# Antibody replacements at the surface of a RelE/ParE family toxin

An arginine on one of the target's helices met all three heavy-chain binding loops of the starting antibody, through a salt bridge, a hydrogen bond and side-chain packing. The target was a type II toxin-antitoxin system RelE/ParE family toxin from Alphaproteobacteria, and the binder was an antibody Fv.

Target sequence: MRLRWTPHARADLFRLADFLNEGEPGTGDALLHAMTPVTEQLLAHPRIGPAIGGARIRKWPIAGTPGIFLYMVRDDEILLLRLVPNRSDWQSLL

Starting Fv: VH: QVQLVQSGAEVKKPGASVKVSCKASGYTITYYYIHWVRQAPGQGLEWMGYIDPFFDTTKYNEKFKGKATMTSDTSASTAYMELSSLRSDDTAVYYCARSSFYSHYFKYWGQGTTVTVSS VL: DIVMTQSPSTLSASVGDRVTITCKASQSVSKFLAWYQQKPGKAPKLLISDASSLQSGVPSRFSGSGSGTEFTLTISSLQPDDFATYFCQQDYSTPLTFGQGTKLEIK

All structures and effects on binding were computed from a model of the interface, and none was measured. Numbering is sequential along each chain and follows no antibody scheme. Each mutant was built on and compared with the baseline, the best design up to that point.

## The heavy chain along the target helix

The heavy-chain Arg98 to Tyr mutant was predicted to bind far less strongly than the starting design, which remained the baseline. Arg98, at the base of CDR-H3, had formed a salt bridge with target Glu22, and the mutant could not be placed reliably on the target. Tyrosine has no positive charge to offer a glutamate, so loss of that pairing was a plausible cause.

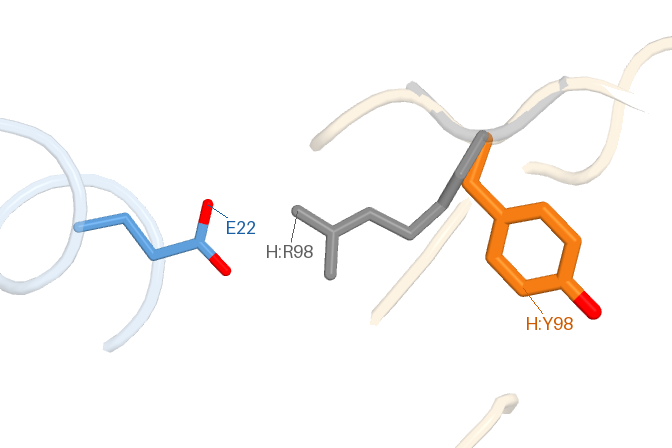
Heavy-chain Arg98 to Tyr is overlaid on the baseline pose, with the old side chain gray, the new one orange and target Glu22 blue. Each close-up shows one of several predicted models, with close polar atoms joined by dashes; some don't hold up in repeat predictions, and the text doesn't count them.

When heavy-chain Phe54 to Leu and Phe55 to Tyr were introduced, the predicted complex was tighter. In CDR-H2, Phe54 had rested against target Ala11, whereas Leu54 lay against target Arg15. Tyr55 kept the ring contact with target His8, and heavy-chain Phe101 exchanged target Val84 for Arg15. Better packing around the arginine may have helped, though neither replacement was tested alone. Both entered the baseline.

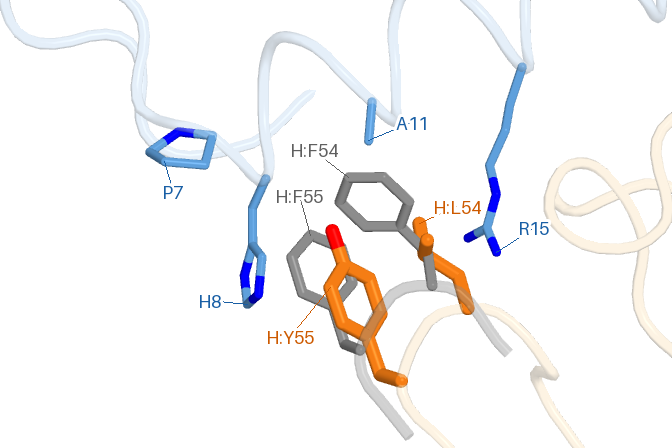
Heavy-chain Phe54 to Leu and Phe55 to Tyr are shown with target Pro7, His8, Ala11 and Arg15.

After heavy-chain Tyr32 to Lys and Asp52 to Gln, the Fv was predicted to hold the target far more loosely than the baseline did. Tyr32 had hydrogen-bonded to target Asp18 and Glu22, and Asp52 had paired with the charge of target Arg15. No dependable pose emerged. Removing the ring, neutralizing the acid or both could have undone this polar patch, and the pair was dropped.

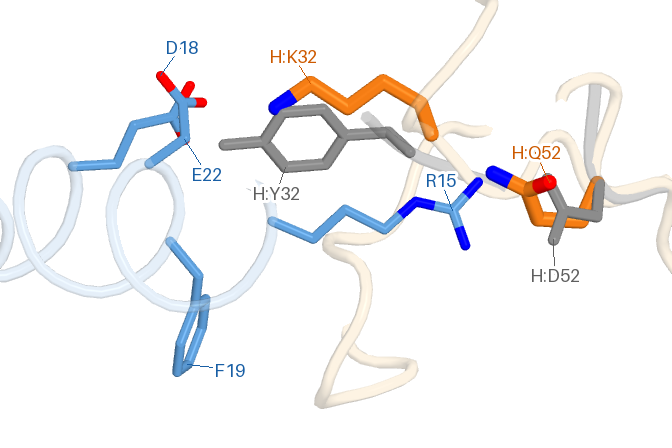
Heavy-chain Tyr32 to Lys and Asp52 to Gln are overlaid on the baseline pose near target Arg15, Asp18, Phe19 and Glu22.

## The flanking loops CDR-H1 and CDR-L3

The mutant with heavy-chain Thr30 to Trp and light-chain Tyr92 to Gln behaved in the model as a compromised binder and was not kept. Trp30 preserved the backbone hydrogen bond to target Arg15. Tyr92 had packed and hydrogen-bonded at target Ser88, but Gln92 only grazed target Arg87. Despite some new contacts elsewhere, heavy-chain Tyr31 lost its packing on target Asp18, and heavy-chain Tyr32 and Tyr102 lost hydrogen bonds to target Asp18 and Asp12, respectively. Either replacement could have shifted the fit.

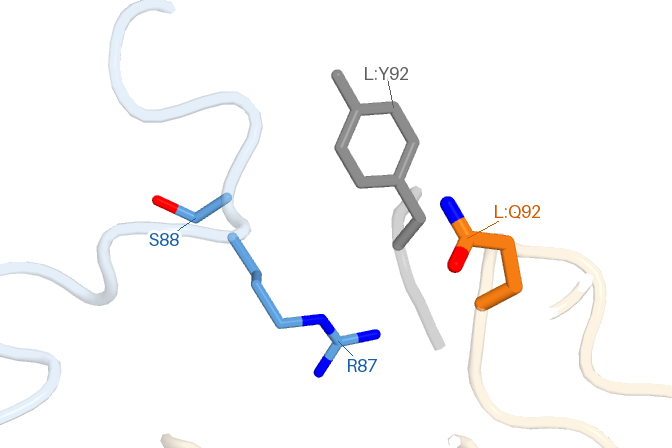
Light-chain Tyr92 to Gln is shown with target Arg87 and Ser88.

## The aromatic tip of CDR-H3

Had heavy-chain Phe101 to Met and Tyr102 to Asp been adopted, the target would have been held far more weakly, by prediction. Phe101 had touched target Asp12, Arg15, Pro85 and Leu93. Tyr102 had sat between helix and strand, among target residues including Leu16, Phe19 and Val84, and had hydrogen-bonded to the backbone of target Asp12 and Leu83. The mutant's placement was uncertain. A short acid seemed ill suited to that largely nonpolar pocket, although the methionine may also have contributed.

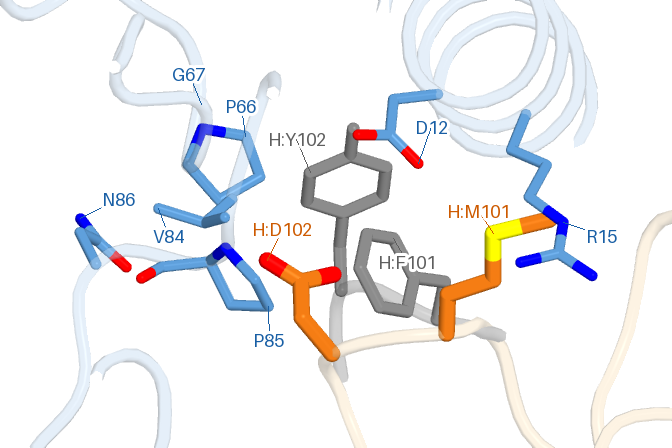
Heavy-chain Phe101 to Met and Tyr102 to Asp are overlaid on the baseline pose near target Asp12, Arg15, Pro66, Val84 and Pro85.

The mutant carrying heavy-chain Tyr33 to Met and Phe101 to Lys was expected to bind much less strongly and was set aside. Tyr33 had only brushed target Arg15 and Leu93, while Phe101 had packed against both. Without a trustworthy pose, the new contacts were unknown. Lysine may have brought an unwelcome charge near the arginine, or Tyr33 may have been supporting the neighboring loops.

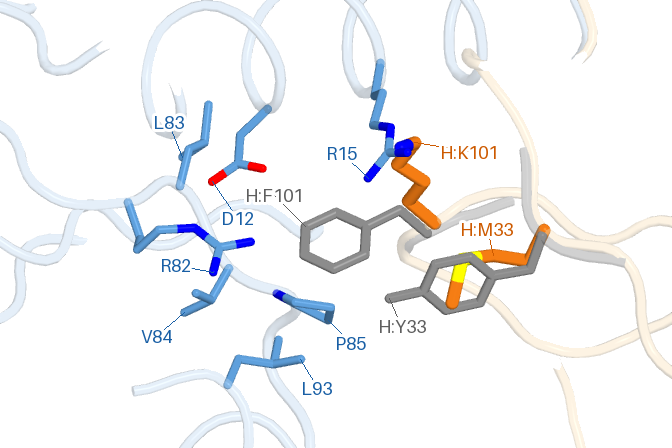
Heavy-chain Tyr33 to Met and Phe101 to Lys are overlaid on the baseline pose near target Asp12, Arg15, Pro85 and Leu93.

## Around target Arg87 and Arg15

When light-chain Phe32 to Tyr was introduced, the modelled complex was weaker, and the phenylalanine stayed. Its ring, in CDR-L1, had lain against target Arg87, whereas the tyrosine made only glancing contact with target Asn86 and Arg87. The added hydroxyl perhaps kept the ring from settling against the arginine.

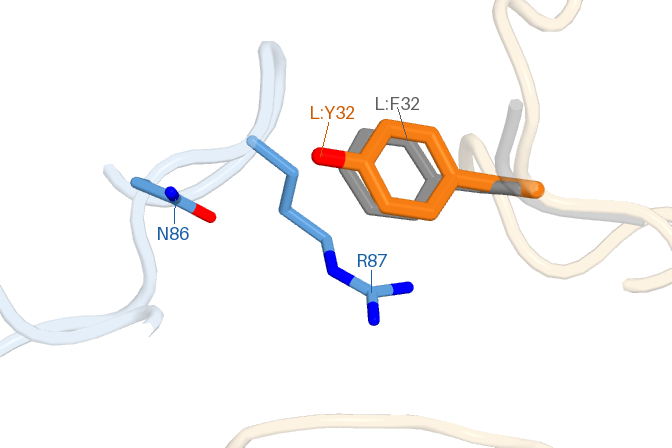
Light-chain Phe32 to Tyr is shown with target Asn86 and Arg87.

After heavy-chain Leu54 to Glu, the Fv was expected to grip the target far more loosely than the baseline did. Leu54 had packed against target Arg15, so an acid might have seemed a natural partner, yet the model found no convincing arrangement. Heavy-chain Asp52 already paired with that arginine, and a second acid nearby may have added repulsion while giving up the nonpolar surface that leucine or phenylalanine supplied. Leucine was retained.

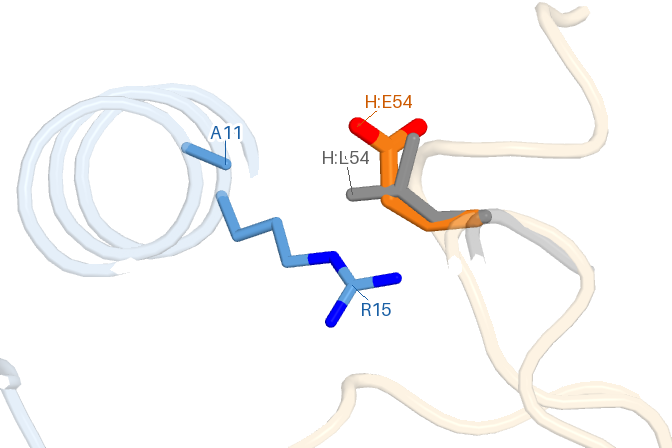
Heavy-chain Leu54 to Glu is overlaid on the baseline pose beside target Ala11 and Arg15.

The mutant with light-chain Asp91 to Gly and Tyr92 to Ser behaved as an improved binder in the prediction and became the baseline. Gly91 gave up the salt bridge to target Arg87 but kept the backbone hydrogen bond. Position 92 left target Ser88 and bonded to Arg87 through its own backbone.

The heavy chain shifted too. Its His104 gained packing on target Leu93, its Phe101 moved from target Arg15 and Leu93 to Val84 and Leu94, and its Tyr102 lost a backbone bond to target Arg87. Smaller CDR-L3 side chains may have let the Fv settle more comfortably, but the contribution of each replacement was not separated.

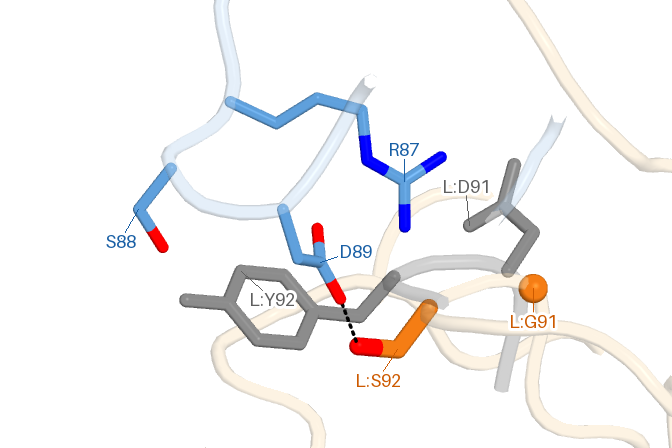
Light-chain Asp91 to Gly and Tyr92 to Ser are shown with target Arg87, Ser88 and Asp89.

## CDR-H1 and CDR-H2 on the helix face

Had heavy-chain Tyr31 to Asp been adopted, the computed hold on the target would have been far weaker. Tyr31 had covered target Arg15 and Asp18. Asp31 made a backbone hydrogen bond to the arginine but put its negative charge close to Asp18, which also lost its hydrogen bond from heavy-chain Tyr32. Repulsion and lost ring packing likely outweighed the contacts gained at target Glu22, Ser88 and Asp89.

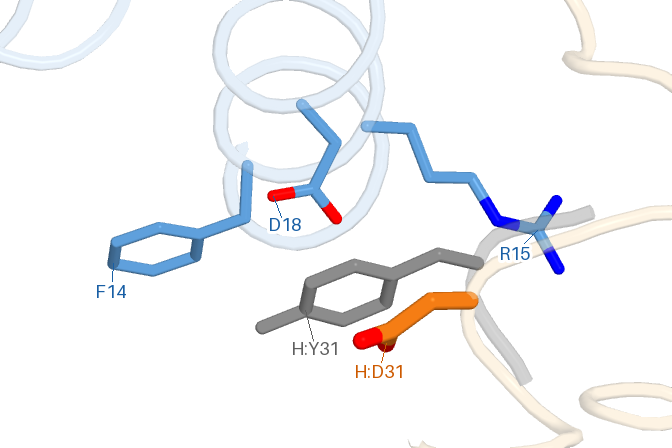
Heavy-chain Tyr31 to Asp is shown with target Phe14, Arg15 and Asp18.

The mutant combining heavy-chain Tyr31 to Asn and Tyr55 to Glu was computed to bind far less strongly and was discarded. It removed the rings that had lain on target Arg15 and Asp18 and on target His8, and it yielded no reliable complex. Asparagine is neutral, so the result fitted a need for the ring at position 31, but Glu55 could equally have been responsible.

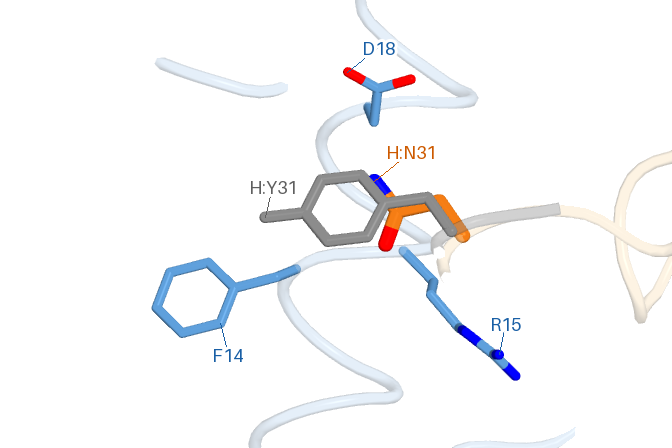
Heavy-chain Tyr31 to Asn is overlaid on the baseline pose near target Phe14, Arg15 and Asp18.

## The heavy chain at the target strand and C-terminus

When heavy-chain Leu54 to Phe and Tyr102 to Phe were introduced, the predicted complex was weaker, and the baseline stood. Position 54 went back from target Arg15 to Ala11. Phe102 kept the tyrosine's packing but, lacking the hydroxyl, lost the hydrogen bonds to the backbone of target Asp12 and Leu83. This suggested that the hydroxyl anchored the ring, although the change at position 54 could have shared the cost.

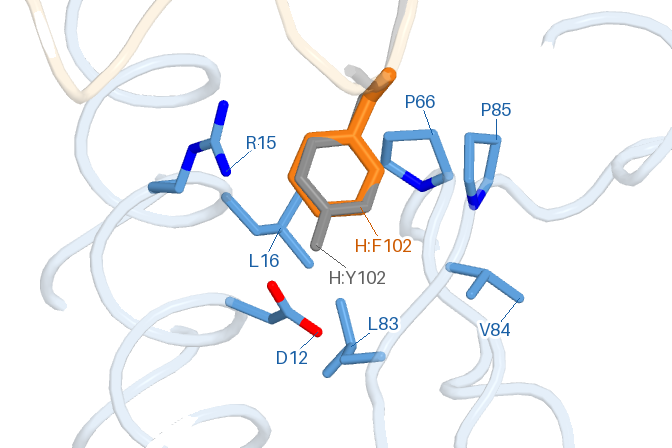
Heavy-chain Tyr102 to Phe is shown with target Asp12, Arg15, Leu16, Leu83, Val84 and Pro85.

After heavy-chain Arg98 to Asn and Phe101 to Tyr, the modelled Fv held the target much more loosely than the baseline did, and neither replacement was kept. Arg98 had paired with target Glu22, and Phe101 had nestled against target Val84, Pro85 and Leu94. The new pose was too uncertain to interpret. Loss of the salt bridge fitted the earlier Tyr98 result, which left the effect of a hydroxyl at position 101 unresolved.

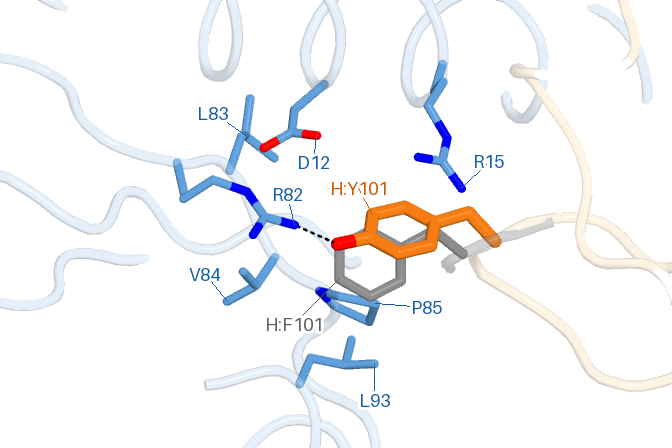
Heavy-chain Phe101 to Tyr is shown with target Asp12, Arg15, Val84, Pro85 and Leu93.

The mutant with heavy-chain Lys59 to Ser and Ser103 to Thr behaved computationally as a poorer binder and was not carried forward. Lys59 had lain along target Leu94 and hydrogen-bonded to its backbone, while Ser59 found no lasting contact. Thr103 touched target Phe19 as the serine had. Heavy-chain Phe101 also came away from target Val84 and Leu94. The shorter reach at position 59 was a reasonable explanation, though threonine's extra methyl could have disturbed CDR-H3.

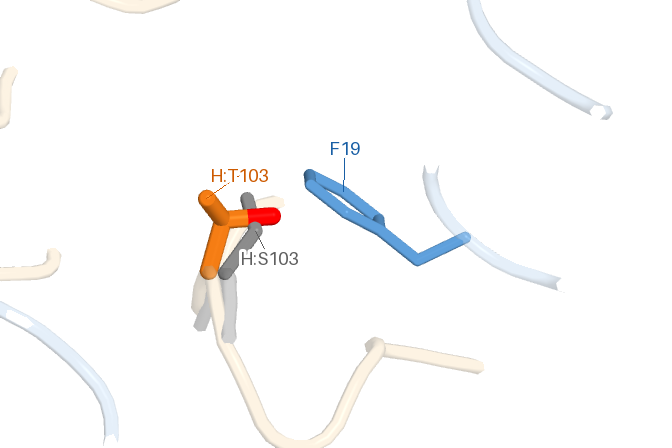
Heavy-chain Ser103 to Thr is shown with target Phe19.

With heavy-chain His104 to Ile in place, the target was predicted to be held more tightly, and this mutant became the baseline. Both side chains rested on target Leu93, so the contacts alone did not explain the gain. A fully nonpolar side chain may simply have matched the leucine better than a polar imidazole did.

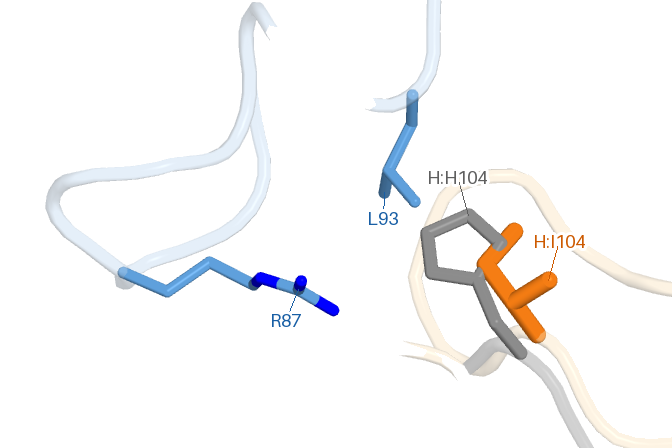
Heavy-chain His104 to Ile is shown with target Arg87 and Leu93.

The mutant pairing heavy-chain Phe101 to Leu with light-chain Ser93 to Asn was predicted to bind less strongly and was not retained. Leu101 kept target Pro85 but traded target Val84 and Leu94 for Arg15. Light-chain Ser93 had packed against target Ser92, whereas Asn93 only skimmed that residue and target Asp89. Heavy-chain Leu54 and Tyr55 gained contacts on the helix, while heavy-chain Tyr31 lost target Phe14 and heavy-chain Lys59 lost target Leu94. Either replacement may have loosened the fit at the target's C-terminus.

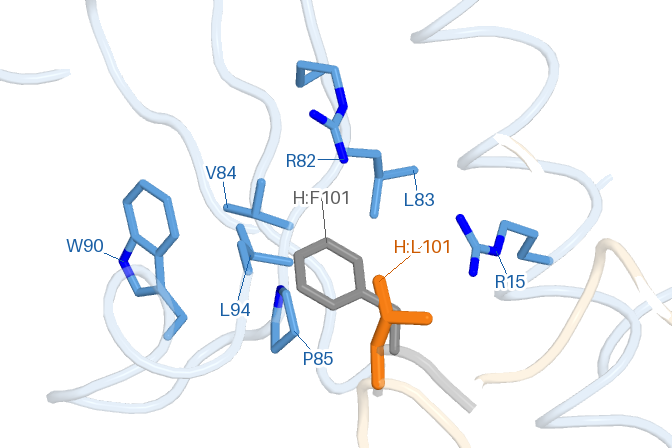
Heavy-chain Phe101 to Leu is shown with target Arg15, Val84, Pro85, Trp90 and Leu94.

## The whole interface

The best design carried heavy-chain Phe54 to Leu, Phe55 to Tyr and His104 to Ile, together with light-chain Asp91 to Gly and Tyr92 to Ser. It was predicted to bind far better than the starting Fv, and its interface was modelled with confidence.

Final Fv: VH: QVQLVQSGAEVKKPGASVKVSCKASGYTITYYYIHWVRQAPGQGLEWMGYIDPLYDTTKYNEKFKGKATMTSDTSASTAYMELSSLRSDDTAVYYCARSSFYSIYFKYWGQGTTVTVSS VL: DIVMTQSPSTLSASVGDRVTITCKASQSVSKFLAWYQQKPGKAPKLLISDASSLQSGVPSRFSGSGSGTEFTLTISSLQPDDFATYFCQQGSSTPLTFGQGTKLEIK

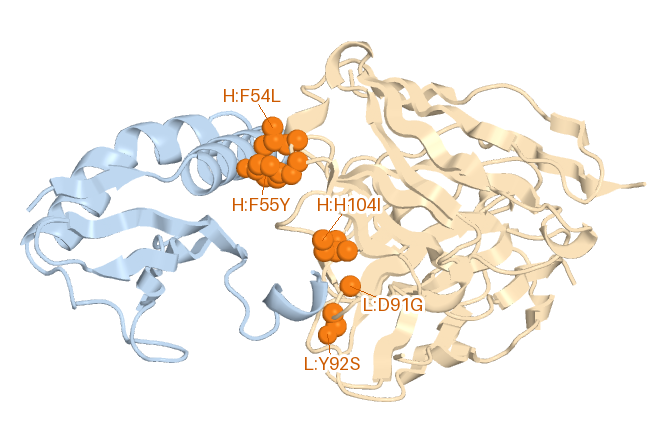
The whole final complex is shown with the target pale blue, the Fv pale orange and the side chains that differ from the start as orange spheres.

At the center of the site, the predictions favored an aromatic and nonpolar CDR-H3. Heavy-chain Tyr102 bridged helix and strand with its ring and hydroxyl, heavy-chain Phe101 covered target Val84, Pro85 and Leu94, and heavy-chain Ile104 met target Leu93. Every mutant altered at position 101 or 102 fared worse, though each also carried another replacement.

Along the helix, they favored heavy-chain Arg98 opposite target Glu22, the heavy-chain Tyr31 ring over target Arg15 and Asp18, and a nonpolar residue at heavy-chain position 54. Support for heavy-chain Tyr32, Asp52 and Tyr55, and for heavy-chain Lys59 at the target's C-terminus, came only from paired replacements. Around target Arg87, the preference was for light-chain Phe32 and a small pair at light-chain positions 91 and 92 that bonded through the backbone, even at the cost of a salt bridge.

The predictions argued against acids at heavy-chain positions 31 and 54, charged side chains at the CDR-H3 tip, a hydroxyl on light-chain Phe32, and removal of the arginine that paired with target Glu22.